# Tuning a minibinder against a plant leucine-rich repeat protein

The surface this binder covers is a row of neighboring strands and their loops, with hydrophobic side chains in some places and clustered charges in others. It belongs to a leucine-rich repeat-containing N-terminal plant-type domain-containing protein from Petrosaviidae. The binder is a helical protein of 79 residues.

Target sequence: MCPFPFGHAHTLEQAKKFLSGPIPASLGDPKWGVIDLSRNELTGDASVLFGAAKPTTQIDISRNRFGFDLTGVTFPVNSTALDMNHNMIYGEIPAQINAVGGLVLFNVSYNRLCGEIPSGSVTAKFDEYSYLHNKCLCGAPLPACKSD

Starting binder: MPKITDAERERFARKVERVARELGVKDSPRYQLAFLLQRAVDDDRVSLDDGYVIADAIRSGDLAAFNRLYNRARERADE

The predicted pose of the binder on its target:
């Protein structure tokens, strides 16, 4: 139950519920304002929860066992918080992140991401602790990518 | 992480309400972050002590500090 009287918003809140296994693809169909699935044992593909056109403002899927390719994902453009830390997410951070102008909380640390962090006004807001402990991320605020 | 008491939870909720009231704009990013913080403290994903520090960062508008403090607090709570 939301303790703050903001009026109505659809919230998917199942944090610390010992949930396991994959999420159903249809879980992304409702127009969630807030998604919080943190600290479970969820696996597989969480990409259905994302999308540039979705009305979602906060997504926390952190501390699970999700493993999917982030490269093709788009984030809700009105999101203020995206927390994906401590999963097995791979691929690259999509450049579309820089279209999420109101983003204040971002954390992809402790995953398997690679590639250059997209340069832009949004990604420039976050220090290295949003990105550390990945497979091969590079570029500011991390050390520069090596040219091959 | 230790479970906070009902009295501690209520006192923190009043702090969050005061911060949100001072912000005055229900749809602002800072207002939305106060709500996020309340959930995290209620659910023991952020300690009470860290919750108070983060609430002050939200109130002051230091959003870079908010991101750093919140991320660190989440790590501390799992240790």
């Amino acid at each position: 139950m939301c303790p703050f009287p903001f009026g109505h918003a659809h919230t998917l809140e199942q944090a610390k519920k010992f949930l396991s296994g994959p999420i159903p693809a249809s879980l992304g169909d409702p127009k969630w304002g807030v998604i919080d699935l943190s600290r479970n044992e969820l696996t597989g593909d969480a990409s259905v929860l994302f999308g540039a056109a979705k009305p979602t403002t906060q997504i926390d899927i952190s501390r699970n066992r999700f493993g999917f390719d982030l490269t093709g994902v788009t984030f809700p453009v009105n999101s203020t918080a995206l927390d994906m830390n401590h999963n097995m997410i791979y691929g690259e951070i999509p450049a579309q992140i820089n279209a999420v102008g109101g983003l204040v909380l971002f954390n992809v640390s402790y995953n398997r991401l690679c590639g250059e962090i997209p340069s832009g006004s949004v990604t420039a807001k976050f220090d290295e602790y949003s990105y550390l402990h990945n497979k091969c991320l590079c570029g500011a605020p991390l050390p520069a990518c090596k040219s091959d | 992480m230790p479970k906070i008491t009902d009295a501690e939870r209520e006192r923190f909720a009043r702090k969050v309400e005061r911060v949100a009231r001072e912000l005055g704009v229900k749809d602002s990013p800072r207002y939305q972050l106060a709500f996020l913080l309340q959930r995290a403290v209620d659910d023991d994903r952020v300690s009470l002590d860290d919750g108070y520090v983060i609430a002050d960062a939200i109130r002051s508008g230091d959003l870079a500090a908010f991101n750093r403090l919140y991320n660190r607090a989440r790590e501390r709570a799992d240790e």

All structures and outcomes here come from computation, not experiment. Each design is compared with the parent sequence, the best so far, and its mutations carry forward only if it scores higher. Mutations arrive in groups, so their individual effects can only be inferred. Residues belong to the binder unless marked as the target's.

## p.Tyr31Phe, p.Leu36Ala, p.Arg39Lys, p.Arg45Lys

In helix 2, Tyr31 touches target Phe4 and Phe6, Leu36 rests on target Gln58 and Leu105, and Arg39 hydrogen-bonds to that glutamine. Loop residue Arg45 pairs with target Asp36 and Asp60. What happens when all four shrink?

Prediction: The design scores far below the parent sequence. Phe31 disengages and Ala36 loses target Leu105. Lys39 finds target Glu13, while Lys45 keeps target Asp36 but drops Asp60. Lost packing probably contributes.

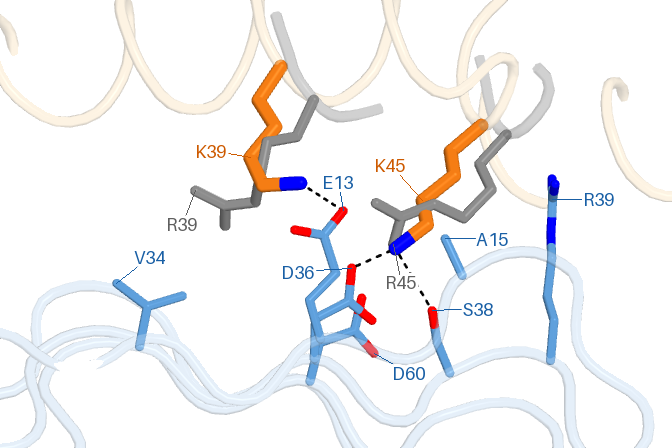
p.Arg45Lys and p.Arg39Lys with target Glu13, Asp36 and Asp60, showing old side chains in gray, new ones in orange and target residues in blue. In every panel, a dashed line is a polar contact in that particular model; only those that persist from model to model count as bonds in the text.

## p.Asn67Phe, p.Arg74His

In helix 4, Asn67 hydrogen-bonds to target Ser130 and the backbone of target Phe106. Arg74 forms salt bridges with target Asp60 and Asp83. Can rings stand in for them?

Prediction: The design underperforms badly in silico, with no reliable binding pose. Phenylalanine's side chain cannot hydrogen-bond, and histidine is short and mostly neutral, so both polar anchors may be gone.

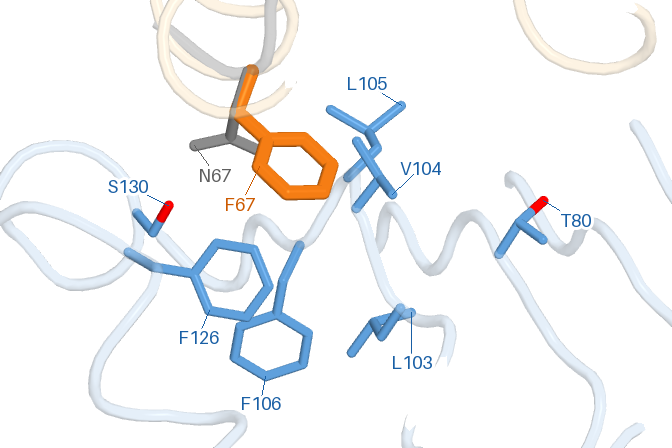
p.Asn67Phe overlaid on the parent sequence's pose, with target Phe106, Phe126 and Ser130.

## p.Pro29Val, p.Tyr31Asn, p.Asp43Val

Along helix 2, Pro29 touches target Thr80, Tyr31 meets target Phe4 and Phe6, and Asp43 makes a backbone hydrogen bond with target Lys16. How much do these contacts matter?

Prediction: The score is essentially unchanged, and the parent sequence stays. Val29 still meets target Thr80, while Asn31 disengages and Val43 only grazes target Lys16. The lost contacts appear dispensable.

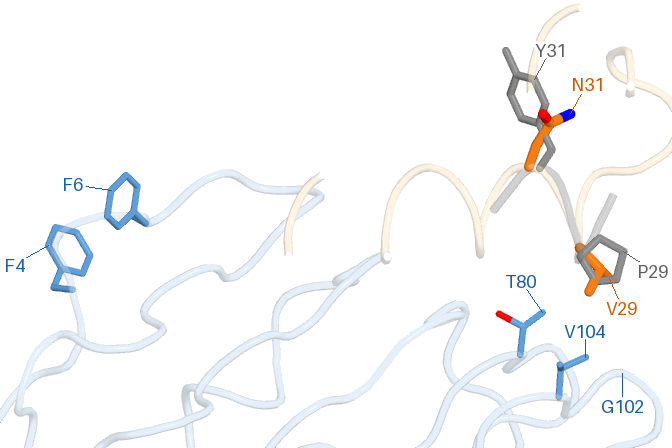
p.Pro29Val and p.Tyr31Asn with target Phe4, Phe6 and Thr80.

## p.Leu36Asp, p.Asp43Pro, p.Arg45Gln, p.Glu75Ala

Leu36 lies against target Leu105 and Asp43 bonds to target Lys16. Arg45 pairs with target Asp36 and Asp60, and Glu75 with target Arg63. How does redistributing charge play out?

Prediction: These mutations are predicted to destabilize the complex severely, leaving its arrangement uncertain. A charge at a hydrophobic contact, a helix-disrupting proline and missing salt bridges are all plausible causes.

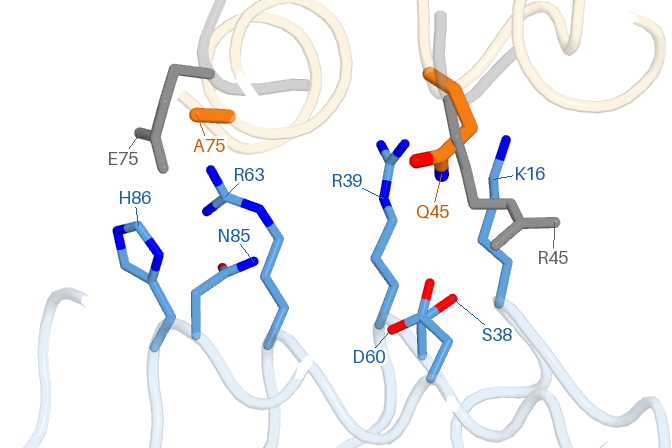
p.Arg45Gln and p.Glu75Ala overlaid on the parent sequence's pose, with target Asp60 and Arg63.

## p.Ala20Gly, p.Gln38Thr, p.Arg39Asn, p.Asn67Phe

Ala20 in helix 1 touches target Phe4, and Gln38 brushes target Pro3. Arg39 and Asn67 hydrogen-bond to target Gln58 and Ser130, respectively. What do three smaller residues and a phenyl ring do?

Prediction: The design is far inferior by the score and has no dependable pose. Phe67 again accompanies this result, casting suspicion on its lack of a polar group, though it never appears alone.

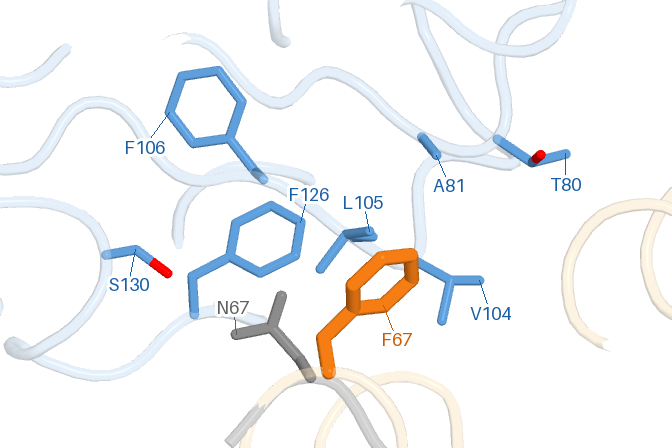
p.Asn67Phe overlaid on the parent sequence's pose, with target Leu105, Phe106 and Ser130.

## p.Phe35Gly, p.Arg45Lys

Phe35 in helix 2 lies against target Cys2, Phe4 and Phe6. Arg45 pairs with target Asp36 and Asp60 and hydrogen-bonds to target Ser38. What follows from removing the ring and shortening the cation?

Prediction: The design outperforms in silico and becomes the parent sequence. Lys45 preserves arginine's contacts, while Gly35 merely skims target Phe4. The contacts do not explain the gain, though less bulk may let the helix settle differently.

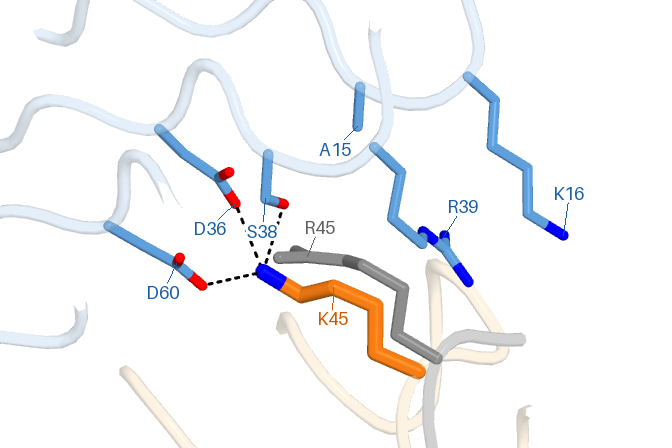
p.Arg45Lys with target Asp36, Ser38, Arg39 and Asp60.

## p.Arg39Ile, p.Leu63Phe, p.Glu75Val

Arg39 hydrogen-bonds to target Gln58. In helix 4, Leu63 touches target Val104 and Glu75 pairs with target Arg63. Does a more hydrophobic face suit the target?

Prediction: The mutations are predicted to impair binding greatly. Phe63 keeps leucine's partner, but Ile39 and Val75 hardly reach the target. Giving up polar bonds without gaining packing in their place is the likely cost.

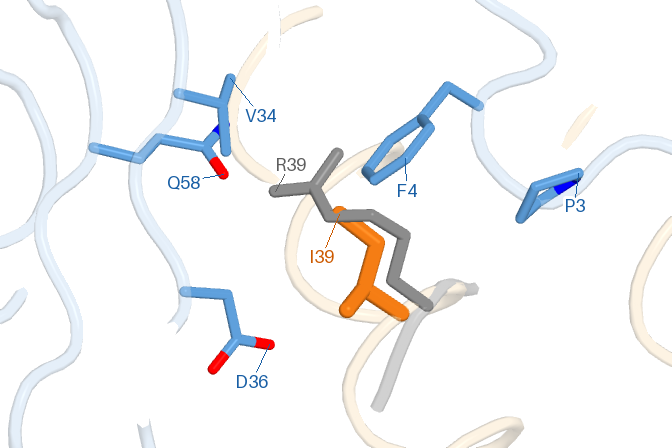
p.Arg39Ile with target Val34, Asp36 and Gln58.

## p.Glu17Asp, p.Leu33Tyr, p.Leu36Tyr

Glu17 in helix 1 grazes target Pro5. In helix 2, Leu33 touches target Val104, and Leu36 meets target Gln58 and Leu105. How do tyrosines fare here?

Prediction: The design falls well below the parent sequence in score. Tyr33 adds target Thr80, and Tyr36 adds target Ala81 and a hydrogen bond to target Asp60. However, Pro29 and Gln32 lose contacts, suggesting that the rings displace the helix's beginning.

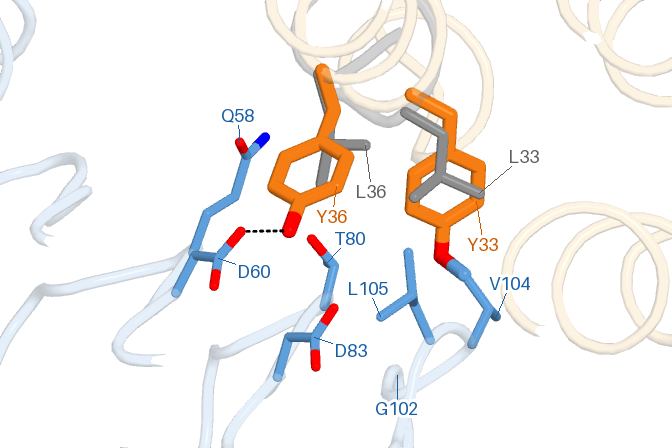
p.Leu36Tyr and p.Leu33Tyr with target Asp60, Thr80, Val104 and Leu105.

## p.Gln32Glu, p.Asn67Ala, p.Glu75Ala

Gln32 in helix 2 contacts target Thr57, Gln58 and Thr80. Asn67 bonds to target Phe106 and Ser130, and Glu75 to target Arg63. What comes of one acid and two alanines?

Prediction: A large destabilization of the complex is predicted. Glu32 hydrogen-bonds to target His8, Thr57 and Gln58, but both alanines make only glancing contact. Phe66 and Asn71 also lose packing, so helix 4 probably loosens.

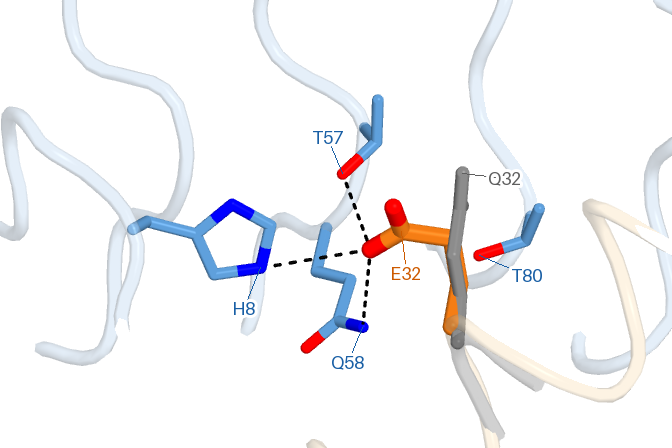
p.Gln32Glu with target His8, Thr57, Gln58 and Thr80.

## p.Pro29Leu, p.Gly35Lys, p.Asn67Ala

Pro29 touches target Thr80, Gly35 skims target Phe4, and Asn67 bonds to target Phe106 and Ser130. What if helix 2 gains bulk while helix 4 sheds some?

Prediction: In silico, the design underperforms heavily and yields no trustworthy pose. Ala67 cannot make asparagine's side-chain bonds, and Lys35 may fit poorly beside an aromatic patch.

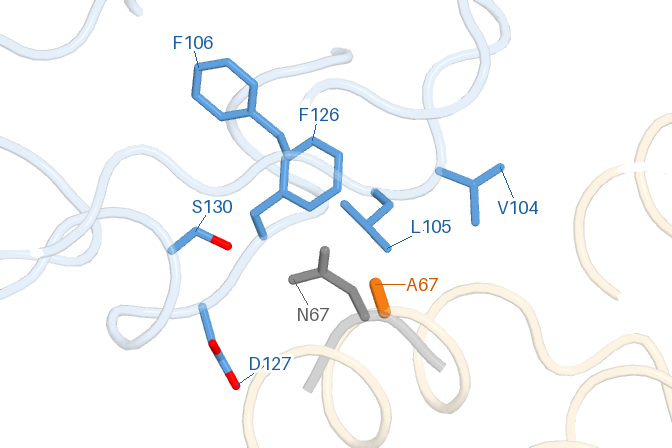
p.Asn67Ala with target Phe106, Phe126 and Ser130.

## p.Ala20Ser, p.Gln32His, p.Leu36Met

Ala20 now touches target Phe6, Gln32 hydrogen-bonds to target Thr80, and Leu36 meets target Gln58 and Leu105. How do fairly conservative replacements compare?

Prediction: The design is inferior by the score. Met36 keeps leucine's partners and adds target Ala81, but Ser20 disengages, His32 loses target Thr80, and Lys45 loses target Asp60. These losses may add up.

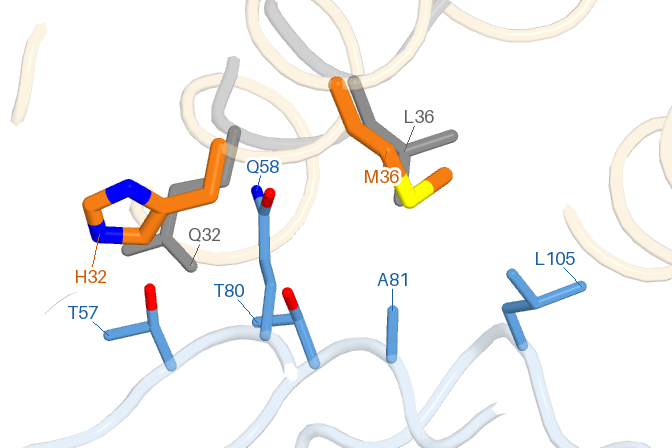
p.Gln32His and p.Leu36Met with target Gln58, Thr80, Ala81 and Leu105.

## p.Glu17Phe, p.Leu36Val, p.Arg68Phe

Glu17 and Arg68 only brush target Pro5 and Asp127, respectively, while Leu36 spans target Gln58 and Leu105. What is the effect of adding rings at the edges and shortening the center?

Prediction: Binding is predicted to be strongly impaired. Phe17 lies against target Pro3 and Pro5, and Phe68 against target Tyr129, but Val36 falls short of target Leu105. Peripheral packing apparently fails to compensate.

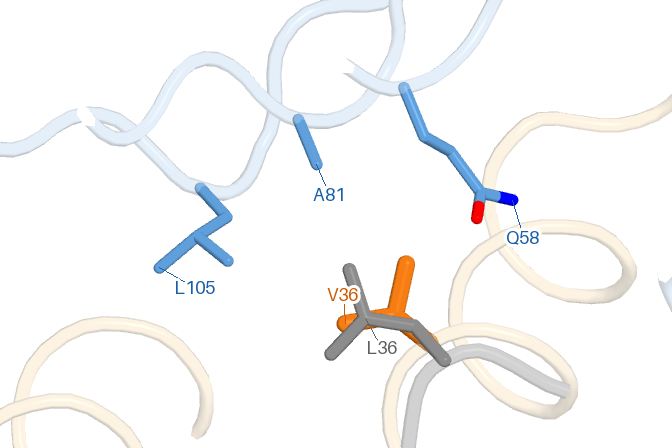
p.Leu36Val with target Gln58, Ala81 and Leu105.

## p.Tyr31Val, p.Gln38Tyr, p.Asp43Trp, p.Tyr70Met

Tyr31 touches target Phe6, Gln38 target Phe4, and Tyr70 target Leu105. Asp43 now makes a backbone hydrogen bond with target Arg39. What does relocating the aromatic residues do?

Prediction: The design scores far lower, and its placement is unresolved. Crowding from Tyr38 and Trp43 or removal of the Tyr70 ring could be responsible, but there are no reliable contacts to judge by.

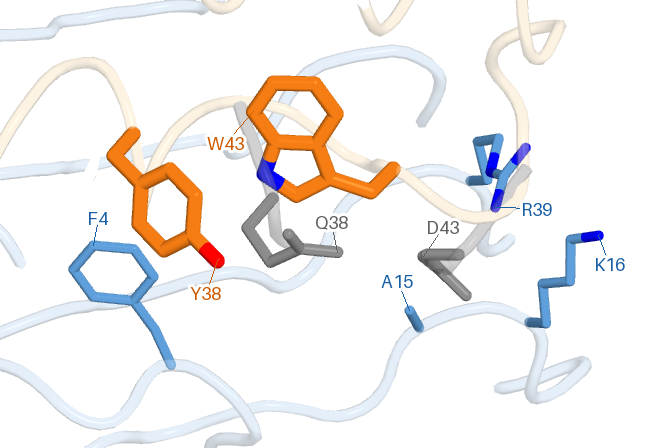
p.Asp43Trp and p.Gln38Tyr overlaid on the parent sequence's pose, with target Phe4, Lys16 and Arg39.

## p.Tyr31Trp, p.Gly35Phe, p.Arg39Ser, p.Arg72Trp

Tyr31 meets target Phe6 and Arg39 bonds to target Gln58. Gly35 and Arg72 graze target Phe4 and Tyr129, respectively. Is there a place for larger rings alongside a serine?

Prediction: The design underperforms the parent sequence in silico. Trp31, Ser39 and Trp72 find no lasting partners, and the restored Phe35 only brushes target Val34 and Gln58. The rings seem to offer little in exchange for arginine's hydrogen bond.

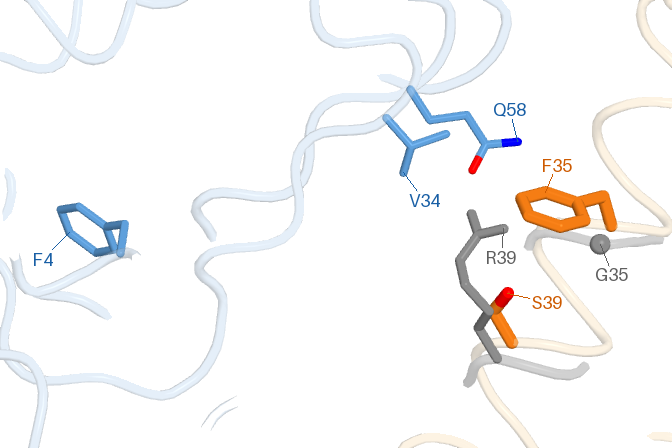
p.Arg39Ser and p.Gly35Phe with target Phe4, Val34 and Gln58.

## p.Asp43Glu, p.Lys45Arg, p.Leu63Phe, p.Asn71Ala

Asp43 sits near target Asp36, and Lys45 pairs with target Asp36 and Asp60. Leu63 touches target Val104, and Asn71 in helix 4 hydrogen-bonds to target Asn107. What happens when sizes change but charges stay?

Prediction: The complex is predicted to be markedly destabilized. Glu43 lies near the like charges of target Glu13 and Asp36, Arg45 misses target Asp60, and Ala71 scarcely reaches target Asn107. Asn67 and Arg74 also lose hydrogen bonds, suggesting a widely disturbed polar network.

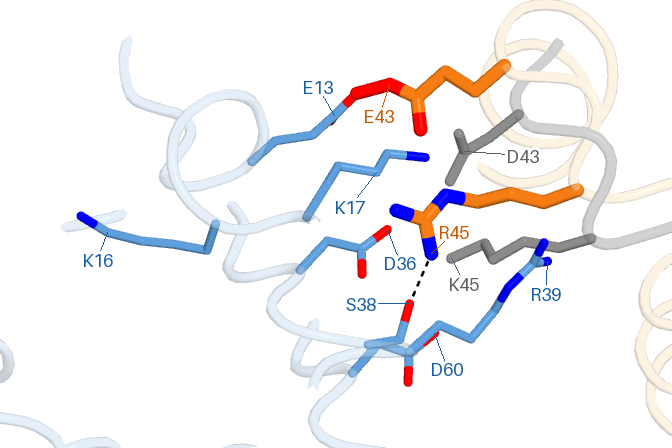
p.Lys45Arg and p.Asp43Glu with target Glu13, Asp36, Arg39 and Asp60.

## p.Ala20Met, p.Gln32Ser, p.Ala34Phe, p.Asn71Trp

Ala20 touches target Phe6, while Gln32 contacts target Thr57, Gln58 and Thr80. Ala34 has no stable partner, and Asn71 bonds to target Asn107. How does this mostly bulkier set perform?

Prediction: It scores below the parent sequence. Trp71 covers target Asp83, Leu105, Phe106 and Asn107, but Met20 and Phe34 make no lasting contact and Ser32 makes little. Pro29, Leu63 and Asn67 lose packing too, which may mask a useful ring at position 71.

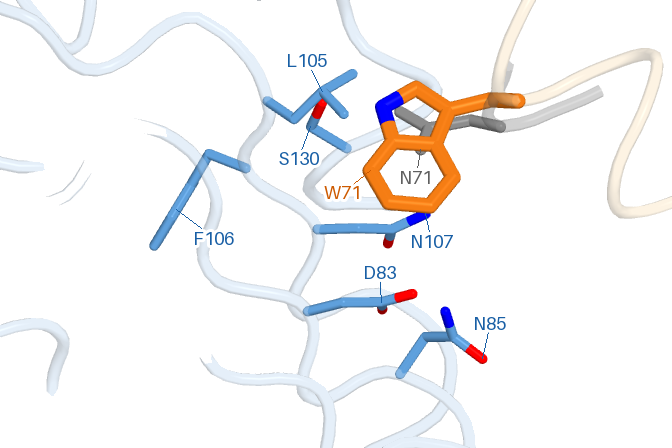
p.Asn71Trp with target Asp83, Leu105, Phe106 and Asn107.

## p.Lys26Arg, p.Leu36Ile, p.Asp44His, p.Asn67Ala

In the loops, Lys26 has no partner and Asp44 makes a backbone hydrogen bond with target Arg39. Leu36 and Asn67 both touch target Leu105. Are these positions interchangeable with other side chains?

Prediction: By the score, the design is greatly inferior. Ile36 loses target Leu105, His44 loses its bond, and Ala67 makes only faint contact. Isoleucine matches leucine in size, so shape may matter at position 36.

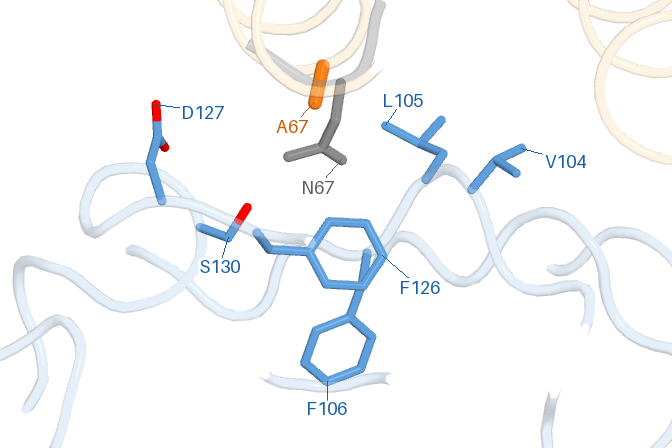
p.Asn67Ala with target Leu105, Phe106 and Ser130.

## p.Ala13Phe, p.Arg59Gly, p.Phe66Val, p.Asn67Tyr

Ala13 in helix 1 and Arg59 in helix 3 have no stable target contacts. Phe66 rests on target Leu105, and Asn67 bonds to target Phe106 and Ser130. What does moving the ring one position along do?

Prediction: The mutations are predicted to improve binding, giving a new parent sequence. Tyr67 lies against target Leu105, Phe126 and Asp127 and hydrogen-bonds to target Asp127 and Ser130. Its hydroxyl plausibly supplies what phenylalanine and alanine lack. Val66 and Asn71 retain little contact, and Phe13 and Gly59 make none that lasts.

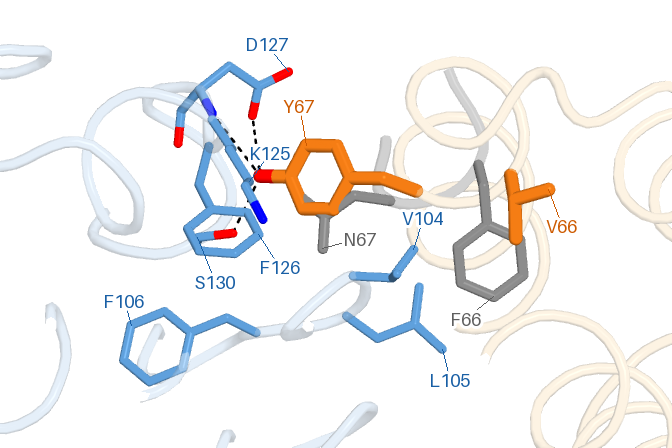
p.Asn67Tyr and p.Phe66Val with target Leu105, Phe126, Asp127 and Ser130.

## p.Lys26Glu, p.Ala55Leu, p.Asn71Phe

Lys26 and helix 3's Ala55 lack target partners, and Asn71 now only grazes target Phe106, Asn107 and Ser130. What do a charge reversal and two hydrophobic residues bring?

Prediction: The design is predicted to stabilize the complex and is carried forward. Phe71 covers target Asp83, Leu105, Phe106 and Asn107, while Glu26 and Leu55 remain unengaged. The ring is the likeliest contributor, apparently outweighing lost contacts between Arg74 and target Asp83 and between Tyr67 and target Leu105.

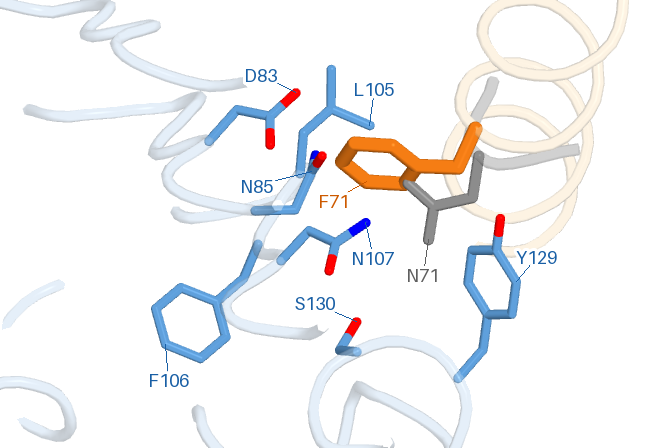
p.Asn71Phe with target Asp83, Leu105, Phe106 and Asn107.

## What this target wants from a binder

The last design is the best overall. It scores far above the starting binder and has a confidently predicted interface.

Final binder: MPKITDAERERFFRKVERVARELGVEDSPRYQLAGLLQRAVDDDKVSLDDGYVILDAIGSGDLAAVYRLYFRARERADE

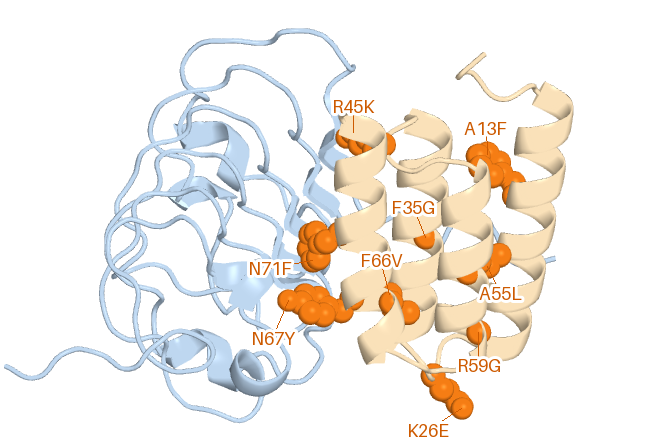
The final complex, with the target in pale blue, the binder in pale orange and side chains that differ from the start as orange spheres.

The predictions favor a hydrophobic center on target Val104 and Leu105, supplied by Leu33, Leu36, Leu63 and Tyr70. Beside it, they favor a side chain that both packs and hydrogen-bonds at position 67, as tyrosine does, and a phenyl ring at 71.

Around this center, the favored design keeps polar partners: Gln32 for target Thr80, Arg39 for target Gln58, Lys45 and Arg74 for target Asp36 and Asp60, and Asp78 for target Arg39 and Arg63. Helices 1 and 2 cover target Phe4 and Phe6, with small residues at 20 and 35.

The predictions argue against replacing Leu36 or Arg39, placing alanine or phenylalanine at 67, stripping the charge from Glu75, and trading central contacts for peripheral bulk. Since no mutation is tested alone, these preferences remain inferences from the designs as a whole.